User: Which surface does this nanobody cover on its target, a Myb/SANT-like domain-containing protein from Acorus calamus?

Target sequence: MDPTMSRFMQKCLVEHAEKGMKIDNTFKRPAFIATARAVSEKFNVLCTDSNVENHLRTLKTKYSQIKRLKNMSGVGWDDTLKMITMDNDAYNEYVQAHVKDEPYLNKPIEIYDEMMIICGDDQATEVLHDQ

Starting nanobody: QVKLEESGGGLVQAGRSLRLSCAASEHLSSLFAMGWFRQAPGKERESVAVILINDGSTSYADSVKGRFTISRDNAKKTLYLQMNSLKPEDTAVYYCAAFRLSSRSWSSWGQGTQVTVSS

This is the structural model for those sequences.
């Protein structure tokens, strides 16, 4: 999926989540249908609810990878830039052995807050006791 | 988890009004959104009205637009649903719910209050 289209789709899903369509970590099917319609109209393409659902699955995998890296020892988090920070020497050594992780290190993660909302899962056990 | 307790349900004739209340165990400012949901027998739970806590923006299901109003009182830690011009189709168990960013979904629920609208 085109990056511009993906960003629009994610913002649509955030709105649906906020409006009650994400209950107990599960999106209701009408959210996918409405999002597919909005994407199709905005970009003059055929986007189906299945395409939205499949792309969300891809985004969840990406988000899971970002979470793993964010919790890795030797990294920091810049909350203003939404960026996982790593010392330059450590970064250069690390990415040589972990090519798949390179796009998420020392670079701002676009629309991280939206991704957190739509891909965020049952971290309820970790956040059970939070405010 | 925030604790939510609904009140104000009951039996009412069509065309009349009810006001639902939901008491929260913590300040509403700690929540991203609050809302009212309903579930009729044999149907899925559906969103009725939602308010985003930070900016106060609201949204409504099409079936209740112009008849129902969501509001809040931060000092009382209370969410309200004013339900006017009630119809038999509004008969359902009404649930207060909260969306916390740390939970990333509607995952905090009251026990529900029954609203029955007779013709």
């Amino acid at each position: 999926m085109d990056p511009t289209m993906s960003r629009f789709m994610q913002k649509c899903l955030v709105e649906h989540a906020e409006k009650g369509m994400k209950i107990d970590n599960t999106f209701k099917r009408p959210a996918f249908i409405a999002t597919a319609r909005a994407v199709s109209e905005k970009f003059n393409v055929l986007c189906t609810d299945s395409n939205v659902e499949n792309h969300l699955r891809t985004l969840k995998t990406k988000y899971s990878q970002i979470k793993r890296l964010k919790n890795m020892s030797g990294v920091g988090w810049d909350d203003t830039l939404k960026m996982i920070t790593m010392d330059n020497d450590a970064y250069n050594e690390y990415v040589q052995a972990h090519v798949k992780d390179e796009p998420y290190l020392n670079k701002p993660i676009e629309i991280y807050d939206e991704m957190m909302i739509i891909c965020g899962d049952d971290q309820a056990t970790e956040v059970l006791h939070d405010q | 988890q925030v604790k939510l307790e609904e009140s104000g349900g009951g039996l009412v004739q069509a065309g009349r009004s009810l006001r639902l209340s939901c008491a929260a165990s913590e300040h509403l400012s700690s929540l991203f959104a609050m809302g009212w949901f309903r579930q009729a027998p044999g149907k899925e739970r559906e969103s009725v009205a939602v308010i985003l806590i930070n900016d106060g923006s609201t949204s409504y299901a099409d079936s209740v637009k112009g008849r129902f109003t969501i509001s809040r009182d931060n000092a009382k830690k209370t969410l309200y649903l004013q339900m006017n011009s009630l119809k038999p189709e509004d008969t359902a168990v009404y649930y207060c719910a909260a969306f916390r960013l740390s939970s990333r979904s509607w995952s905090s629920w009251g026990q529900g209050t029954q609203v029955t609208v007779s013709s």

Expert: It covers the target's helix around Ala17 and Glu18, the following loop from Gly20 to Lys28, and a second patch around Ile117. The nanobody uses its three binding loops, especially CDR3, plus some framework residues. Numbering is sequential along each chain, not an antibody scheme. All structures and binding changes here are computed predictions, not measurements.

User: Starting in CDR1, would the Phe32Tyr variant outcompete this nanobody for the target?

Expert: Plausibly yes, and it becomes the baseline. Phe32 rests against the target's Glu18. Tyrosine keeps that contact, adds a hydrogen bond to Glu18 and reaches the target's Ile117. A ring bearing a hydroxyl seems to suit an acidic side chain beside a nonpolar one, although the binder's Ser105 loses a hydrogen bond to the target's Asn25.

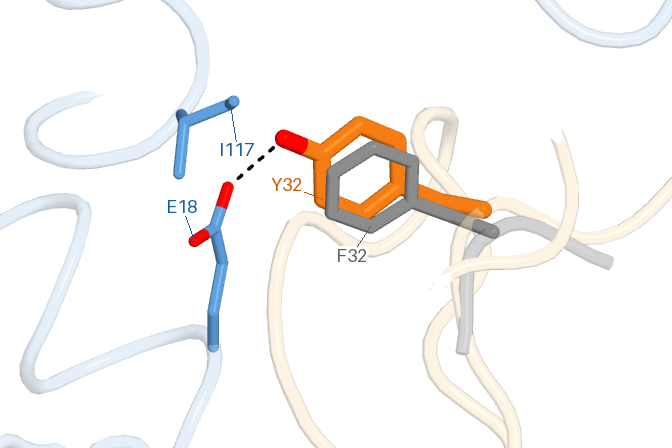
Phe32Tyr beside the target's Glu18 and Ile117, with the old side chain gray, the new one orange and target residues blue. Only one of the repeated predictions is pictured each time, with dashes for its possible hydrogen bonds; only those that persist from model to model count as bonds in the text.

User: Is Tyr32Ser + Ser102Asn a poorer binder than the baseline?

Expert: Yes, it is predicted to be far poorer. Ser32 only grazes the target's Glu18, giving up the hydrogen bond and the Ile117 contact, and the nanobody repositions. CDR3 position 102 has no lasting contact either way. The missing ring is the likelier cause, though the two mutations are not separated.

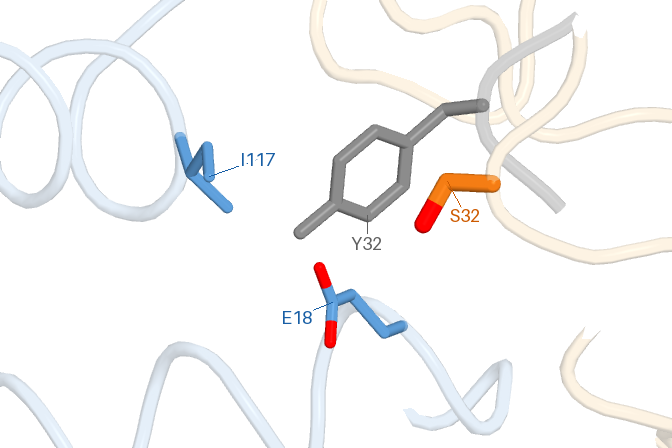
Tyr32Ser with the target's Glu18 and Ile117.

User: Does Arg104Pro + Trp106Tyr, both in CDR3, strengthen or weaken the complex?

Expert: It is predicted to weaken it greatly, leaving no reliable binding arrangement. In the baseline, Arg104 hydrogen-bonds to the target's Lys22, Tyr63 and Met116, while Trp106 bonds to Ala17 and pairs its backbone with Lys22 and Asp24. Proline may distort the loop and tyrosine may fit less well; either could be responsible.

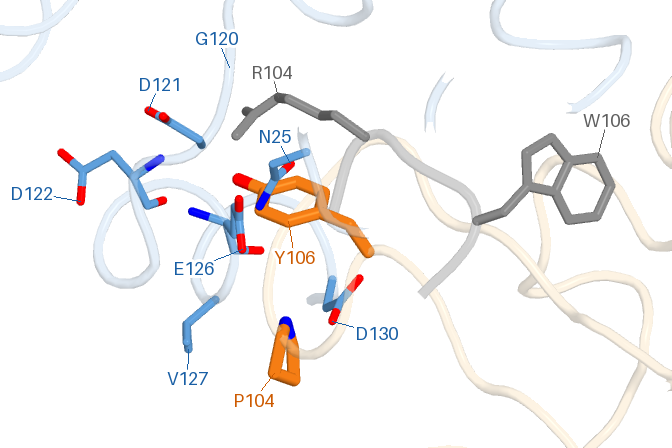
Arg104Pro + Trp106Tyr laid onto the earlier pose, with target residues including Asn25, Gly120 and Asp121.

User: Tell me whether Arg100Asn + Arg104Glu, also in CDR3, improves affinity.

Expert: No, predicted affinity is about steady, so the baseline stays. Position 100 has no persistent contact before or after. Glu104 merely brushes the target around Met116 and Ile117, but the nanobody resettles, with its Ser103 bonding to the target's Lys22 and its Trp109 to Asp24. These gains may offset the loss of arginine's bonds.

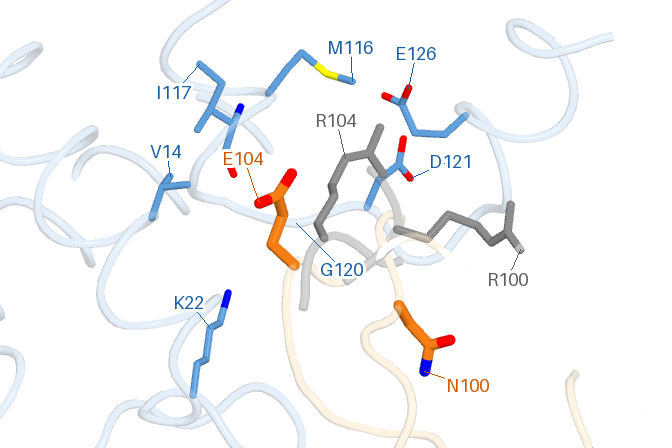
Arg100Asn + Arg104Glu with target residues including Val14, Lys22, Met116 and Ile117.

User: Would Ser102Gly + Trp106Tyr outcompete the baseline?

Expert: No, it would plausibly lose. The nanobody moves, and Tyr106 retains none of tryptophan's contacts, only skimming the target's Lys107. Gly102 just brushes the target's Glu110. Losing the Trp106 site is the likely problem, though glycine could also loosen the loop.

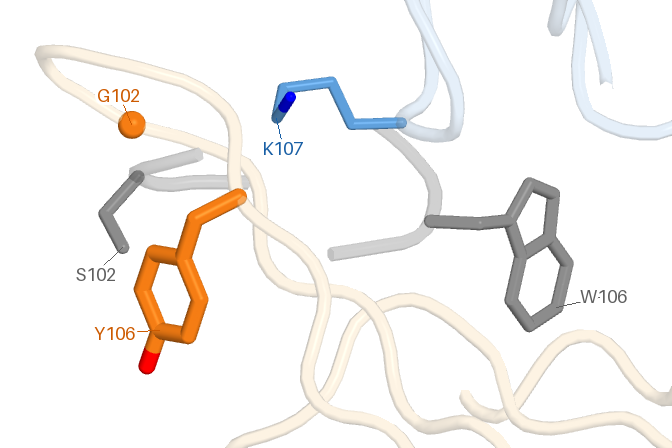
Ser102Gly + Trp106Tyr near the target's Lys107, with the old binder laid onto the new pose.

User: Is Ser59Gln + Ser102His a poorer binder?

Expert: Yes, it is modelled as poorer. In CDR2, Gln59 lies against the target's Lys19 as serine does, and His102 finds no stable partner. The contacts do not explain the drop.

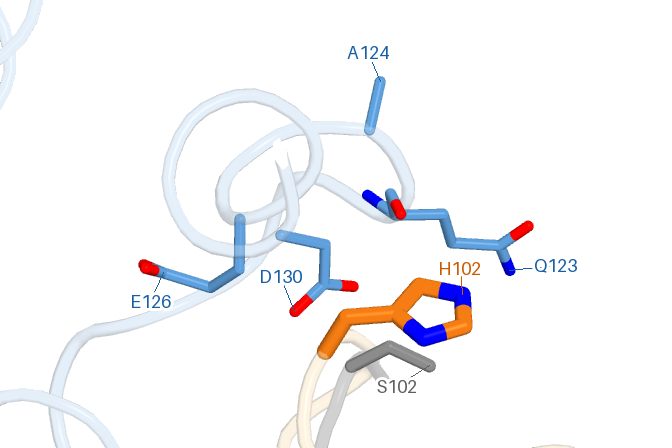
Ser102His with the target's Gln123, Ala124, Glu126 and Asp130.

User: Does Val50Tyr + Ser102Asn strengthen or weaken the complex?

Expert: It weakens it sharply in the prediction, and no dependable placement emerges. Val50, in CDR2, sits against the target's Lys19, where a much larger ring may not fit. Asn102 could contribute too.

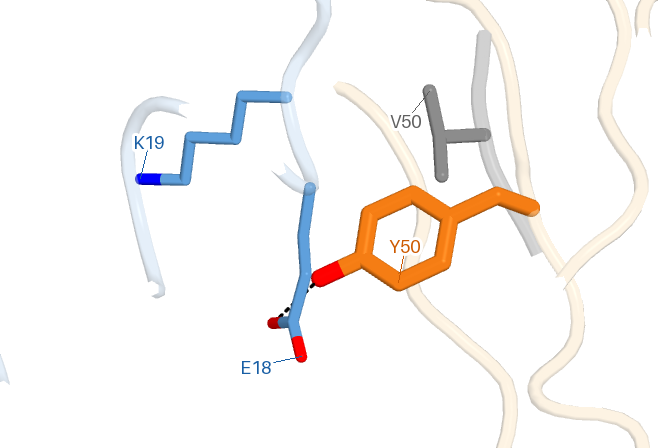
Val50Tyr with the target's Glu18 and Lys19.

User: Does Trp106His alone improve affinity?

Expert: No, predicted affinity drops steeply, and the nanobody's position becomes uncertain. Trp106 hydrogen-bonds to the backbone of the target's Ala17 and covers Glu18, Gly20 and Ile23. Histidine can also donate a hydrogen bond, but is smaller and more polar. This step isolates the position and suggests that tryptophan's size and shape matter.

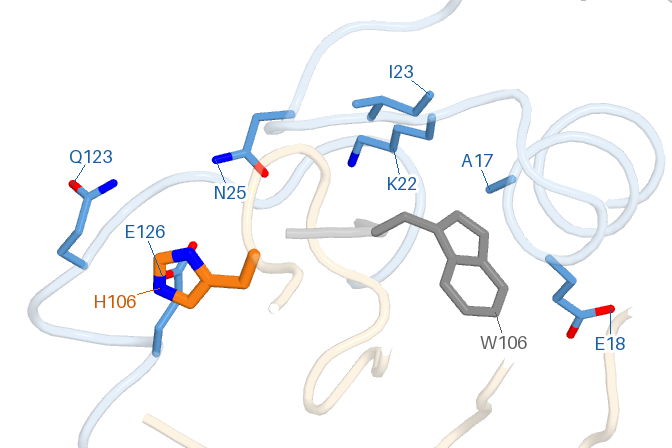
Trp106His laid onto the earlier pose, with target residues including Ala17, Glu18, Lys22 and Ile23.

User: Would Arg100Phe + Ser102Gly outcompete the baseline?

Expert: Plausibly it would lose. Neither binder position touches the target consistently, before or after, so the contacts offer no explanation. An effect on the shape or flexibility of CDR3 is possible.

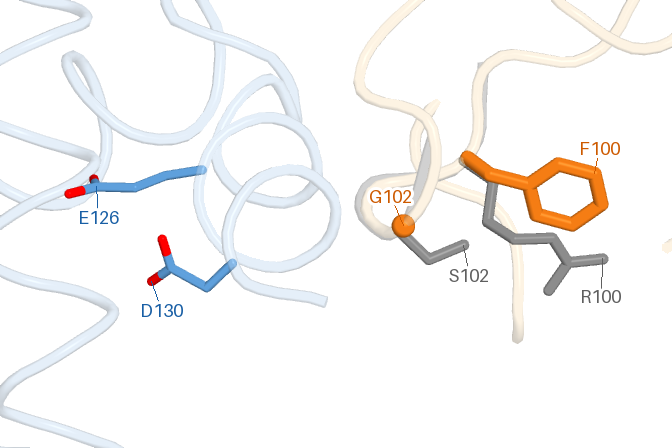
Arg100Phe + Ser102Gly with the target's Glu126 and Asp130.

User: Is Arg100Ile + Arg104Trp a poorer binder?

Expert: No, it is predicted to be far better, and becomes the baseline. Trp104 trades arginine's bonds for one to the backbone of the target's Val14, and nestles among Val14, Glu18, Ile117, Ala124 and Leu128. This largely nonpolar patch should suit a broad aromatic ring.

The nanobody also resettles, its Ser103 bonding to the target's Lys22 and its Trp109 to Asp24. Those bonds appear with Glu104 too, without a net gain, and Ile100 stays clear of the target. Burying Trp104 is therefore the likeliest explanation.

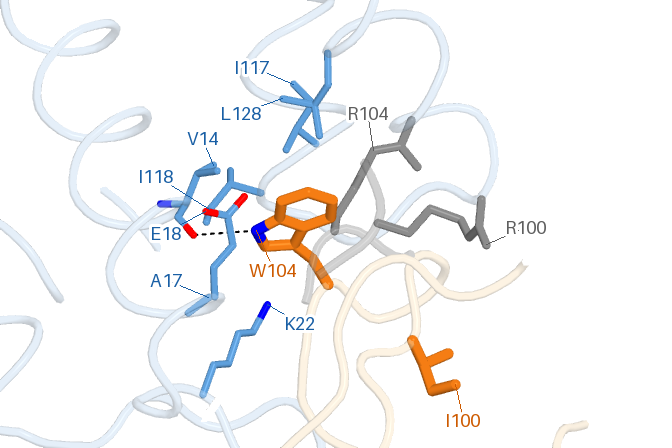
Arg100Ile + Arg104Trp with target residues including Val14, Glu18, Ile117, Ile118 and Leu128.

User: Does Ser59Asp + Ile100Arg strengthen or weaken the complex?

Expert: It is predicted to strengthen it, and both mutations carry forward. Asp59 settles against the target's Lys19, which serine now only grazes. Opposite charges may help, though no salt bridge is modelled. The restored Arg100 makes no lasting contact. Elsewhere, the binder's Leu101 gains a backbone bond with the target's Asp121 and touches Leu128, while Trp104 reaches Ile118. The credit cannot be divided between the mutations.

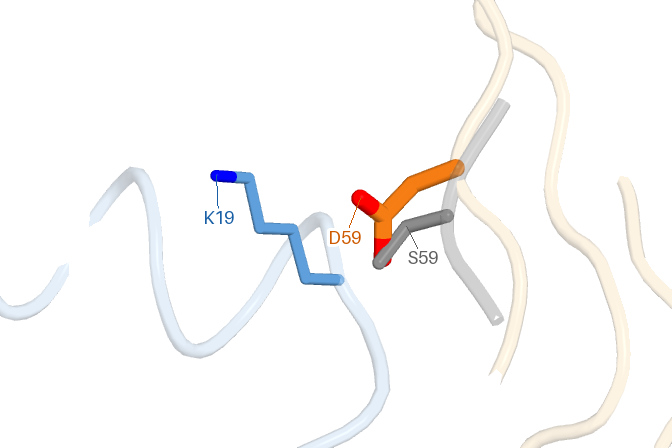
Ser59Asp with the target's Lys19.

User: Tell me whether Ser102Tyr + Ser107Asp, both in CDR3, improves affinity.

Expert: No, computed affinity falls a long way. Like the serines they replace, Tyr102 only brushes the target around Asp121, and Asp107 only brushes Asp24. However, the binder's Leu101 loses its bond with Asp121, and Trp104 its bond with Val14. The bulky ring may displace the loop, or Asp107 may be repelled by the target's Asp24.

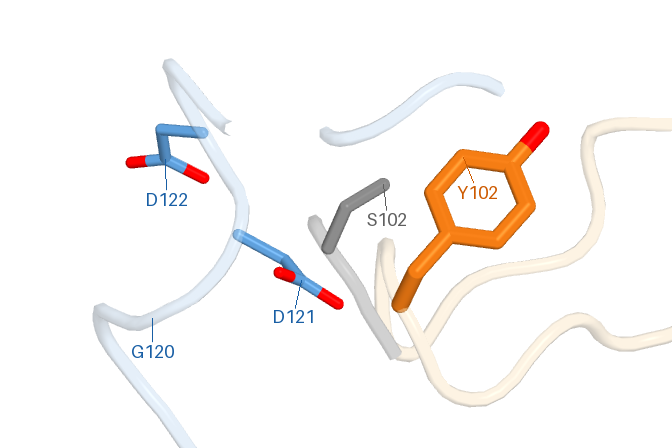
Ser102Tyr with the target's Gly120, Asp121 and Asp122.

User: Would Asp59Ser + Phe99Tyr outcompete the baseline?

Expert: No, it would plausibly lose by a wide margin, with no trustworthy arrangement found. Phe99, in CDR3, rests on the target's Ala17 and Glu18, where an added hydroxyl may lack room or a partner. Reverting Asp59 may weaken the Lys19 contact, but earlier baselines dock with Ser59, so suspicion falls more on Tyr99.

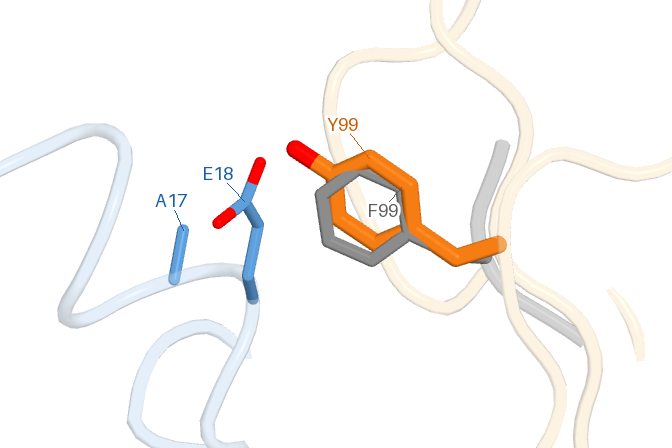
Asp59Ser + Phe99Tyr at position 99, laid onto the earlier pose, with the target's Ala17 and Glu18.

User: Is Leu52Ile, in CDR2, a poorer binder?

Expert: No, it is predicted to be roughly equivalent, and the baseline keeps leucine. Both side chains lean on the target's Glu18, and their matching size and nonpolar character probably make them interchangeable here.

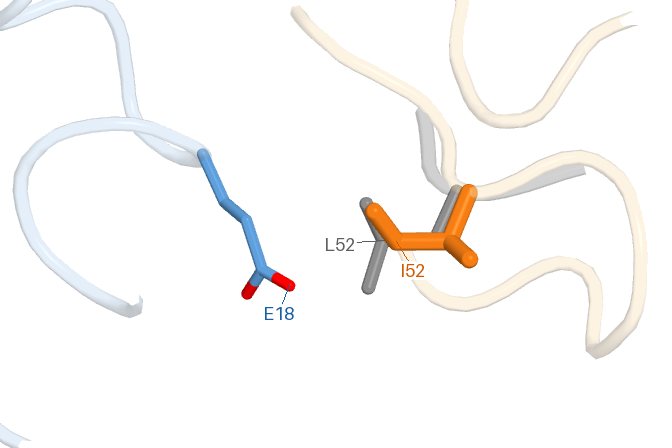
Leu52Ile with the target's Glu18.

User: Does Ser102Ile + Ser103Ile strengthen or weaken the complex?

Expert: It weakens the modelled complex. Ile102 makes firmer contact with the target's Asp121. Ile103 keeps the backbone bond to Lys22 but leaves Asn25, and the binder's Leu101 parts from the target's Leu128. Branched, nonpolar side chains may suit these polar surroundings poorly, despite some gains elsewhere.

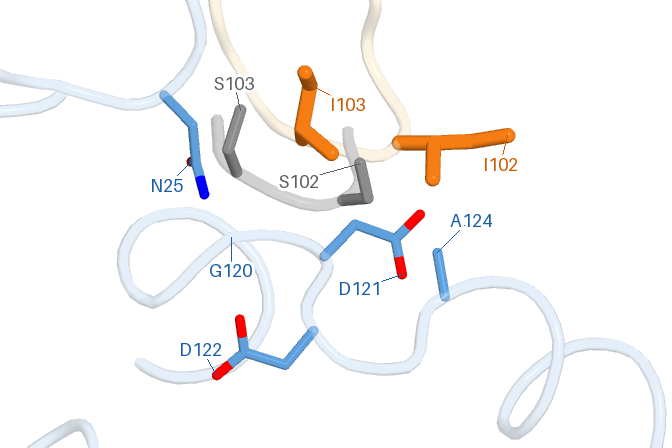
Ser102Ile + Ser103Ile with target residues including Asn25, Gly120 and Asp121.

User: Does Leu52Tyr improve affinity?

Expert: No, predicted affinity drops. Tyr52 keeps the contact with the target's Glu18 and adds a hydrogen bond to it. Yet the binder's Leu101 loses the target's Leu128, and Trp104 loses Ile118. The larger ring may nudge the nanobody enough to cost more in nonpolar contact than the bond returns.

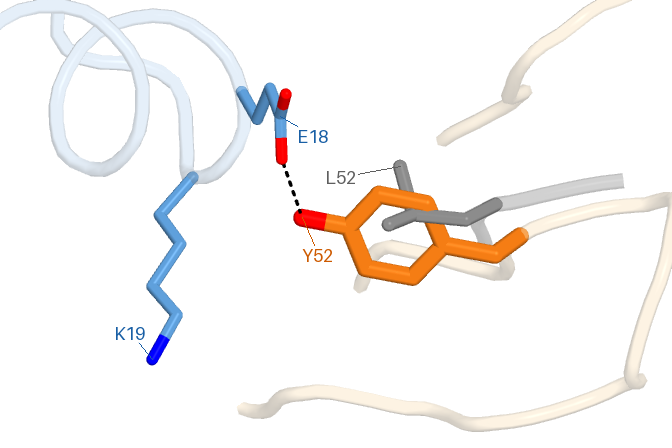
Leu52Tyr with the target's Glu18 and Lys19.

User: Would Ser103Tyr + Ser107Asn outcompete the baseline?

Expert: Plausibly it would lose. Tyr103 preserves serine's contacts with the target's Lys22 and Asn25, and Asn107 adds a hydrogen bond to Asn25. Further bonds form with Lys22, but the binder's Trp104 slips off the target's Ile118. Extra polar bonds may not make up for a less well seated tryptophan.

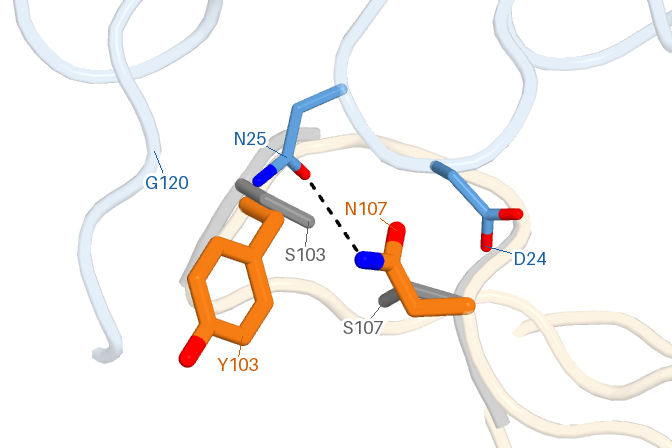
Ser103Tyr + Ser107Asn with the target's Asp24, Asn25 and Gly120.

User: Is Trp104Lys + Trp106Tyr a poorer binder?

Expert: Yes, it is predicted to be much poorer. Lys104 leaves the target's nonpolar patch for Met116, Gly120 and Asp121. Tyr106 keeps the backbone pairing with Lys22 and Asp24, but bonds to the backbone of Glu18 instead of Ala17. The binder's Tyr32 and Leu101 both lose the target's Leu128. Vacating the patch probably hurts, though both mutations may contribute.

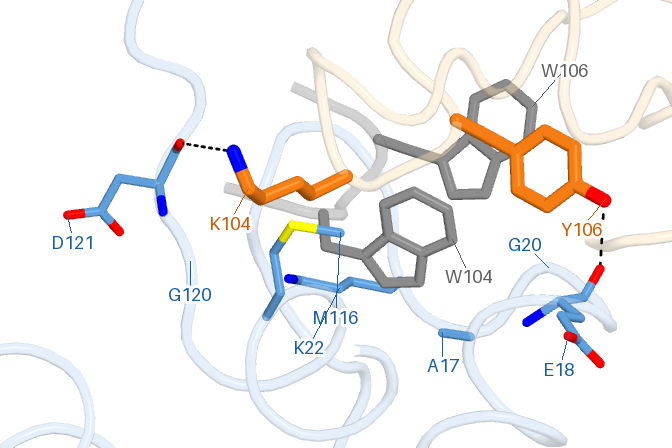
Trp104Lys + Trp106Tyr with target residues including Ala17, Glu18, Lys22, Met116 and Asp121.

User: Which design comes out best overall?

Expert: The baseline carrying Phe32Tyr + Ser59Asp + Arg104Trp, with Arg100 back as it starts. It is predicted to bind far better than the starting nanobody, through a confidently modelled interface.

Final nanobody: QVKLEESGGGLVQAGRSLRLSCAASEHLSSLYAMGWFRQAPGKERESVAVILINDGSTDYADSVKGRFTISRDNAKKTLYLQMNSLKPEDTAVYYCAAFRLSSWSWSSWGQGTQVTVSS

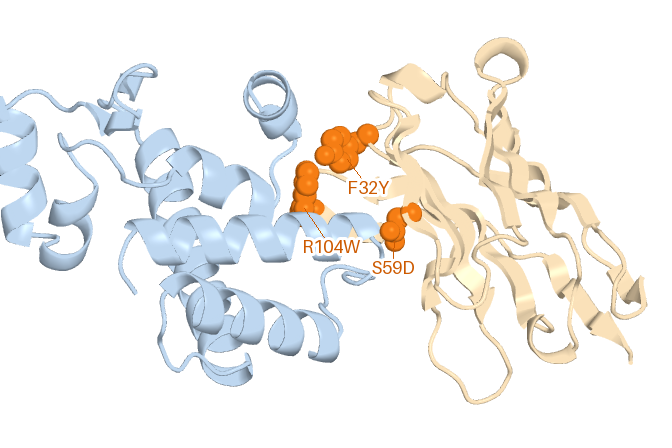
The whole final complex, with the target pale blue, the binder pale orange and the side chains that differ from the start as orange spheres.

User: What does this target want from a binder?

Expert: The predictions favor two tryptophans in CDR3. Trp104 fills the patch formed by the target's Val14, Ile117, Ile118 and Leu128, with the binder's Leu101 alongside. Trp106 bonds to the target's Ala17 and pairs its backbone with Lys22 and Asp24.

Around the target's Glu18, they favor a hydrogen-bonding ring at binder position 32, phenylalanine at 99, and leucine or isoleucine at 52. Aspartate at 59 appears to suit the target's Lys19, while the framework's Phe37 and Trp109 cover Ile23.

They disfavor replacing Trp106 or putting tyrosine at 52. On less direct evidence from paired mutations, they also disfavor tyrosine at 50 or 99 and replacing the serines at 102, 103 and 107. Above all, they argue against adding hydrogen bonds at the expense of the nonpolar contacts around Trp104.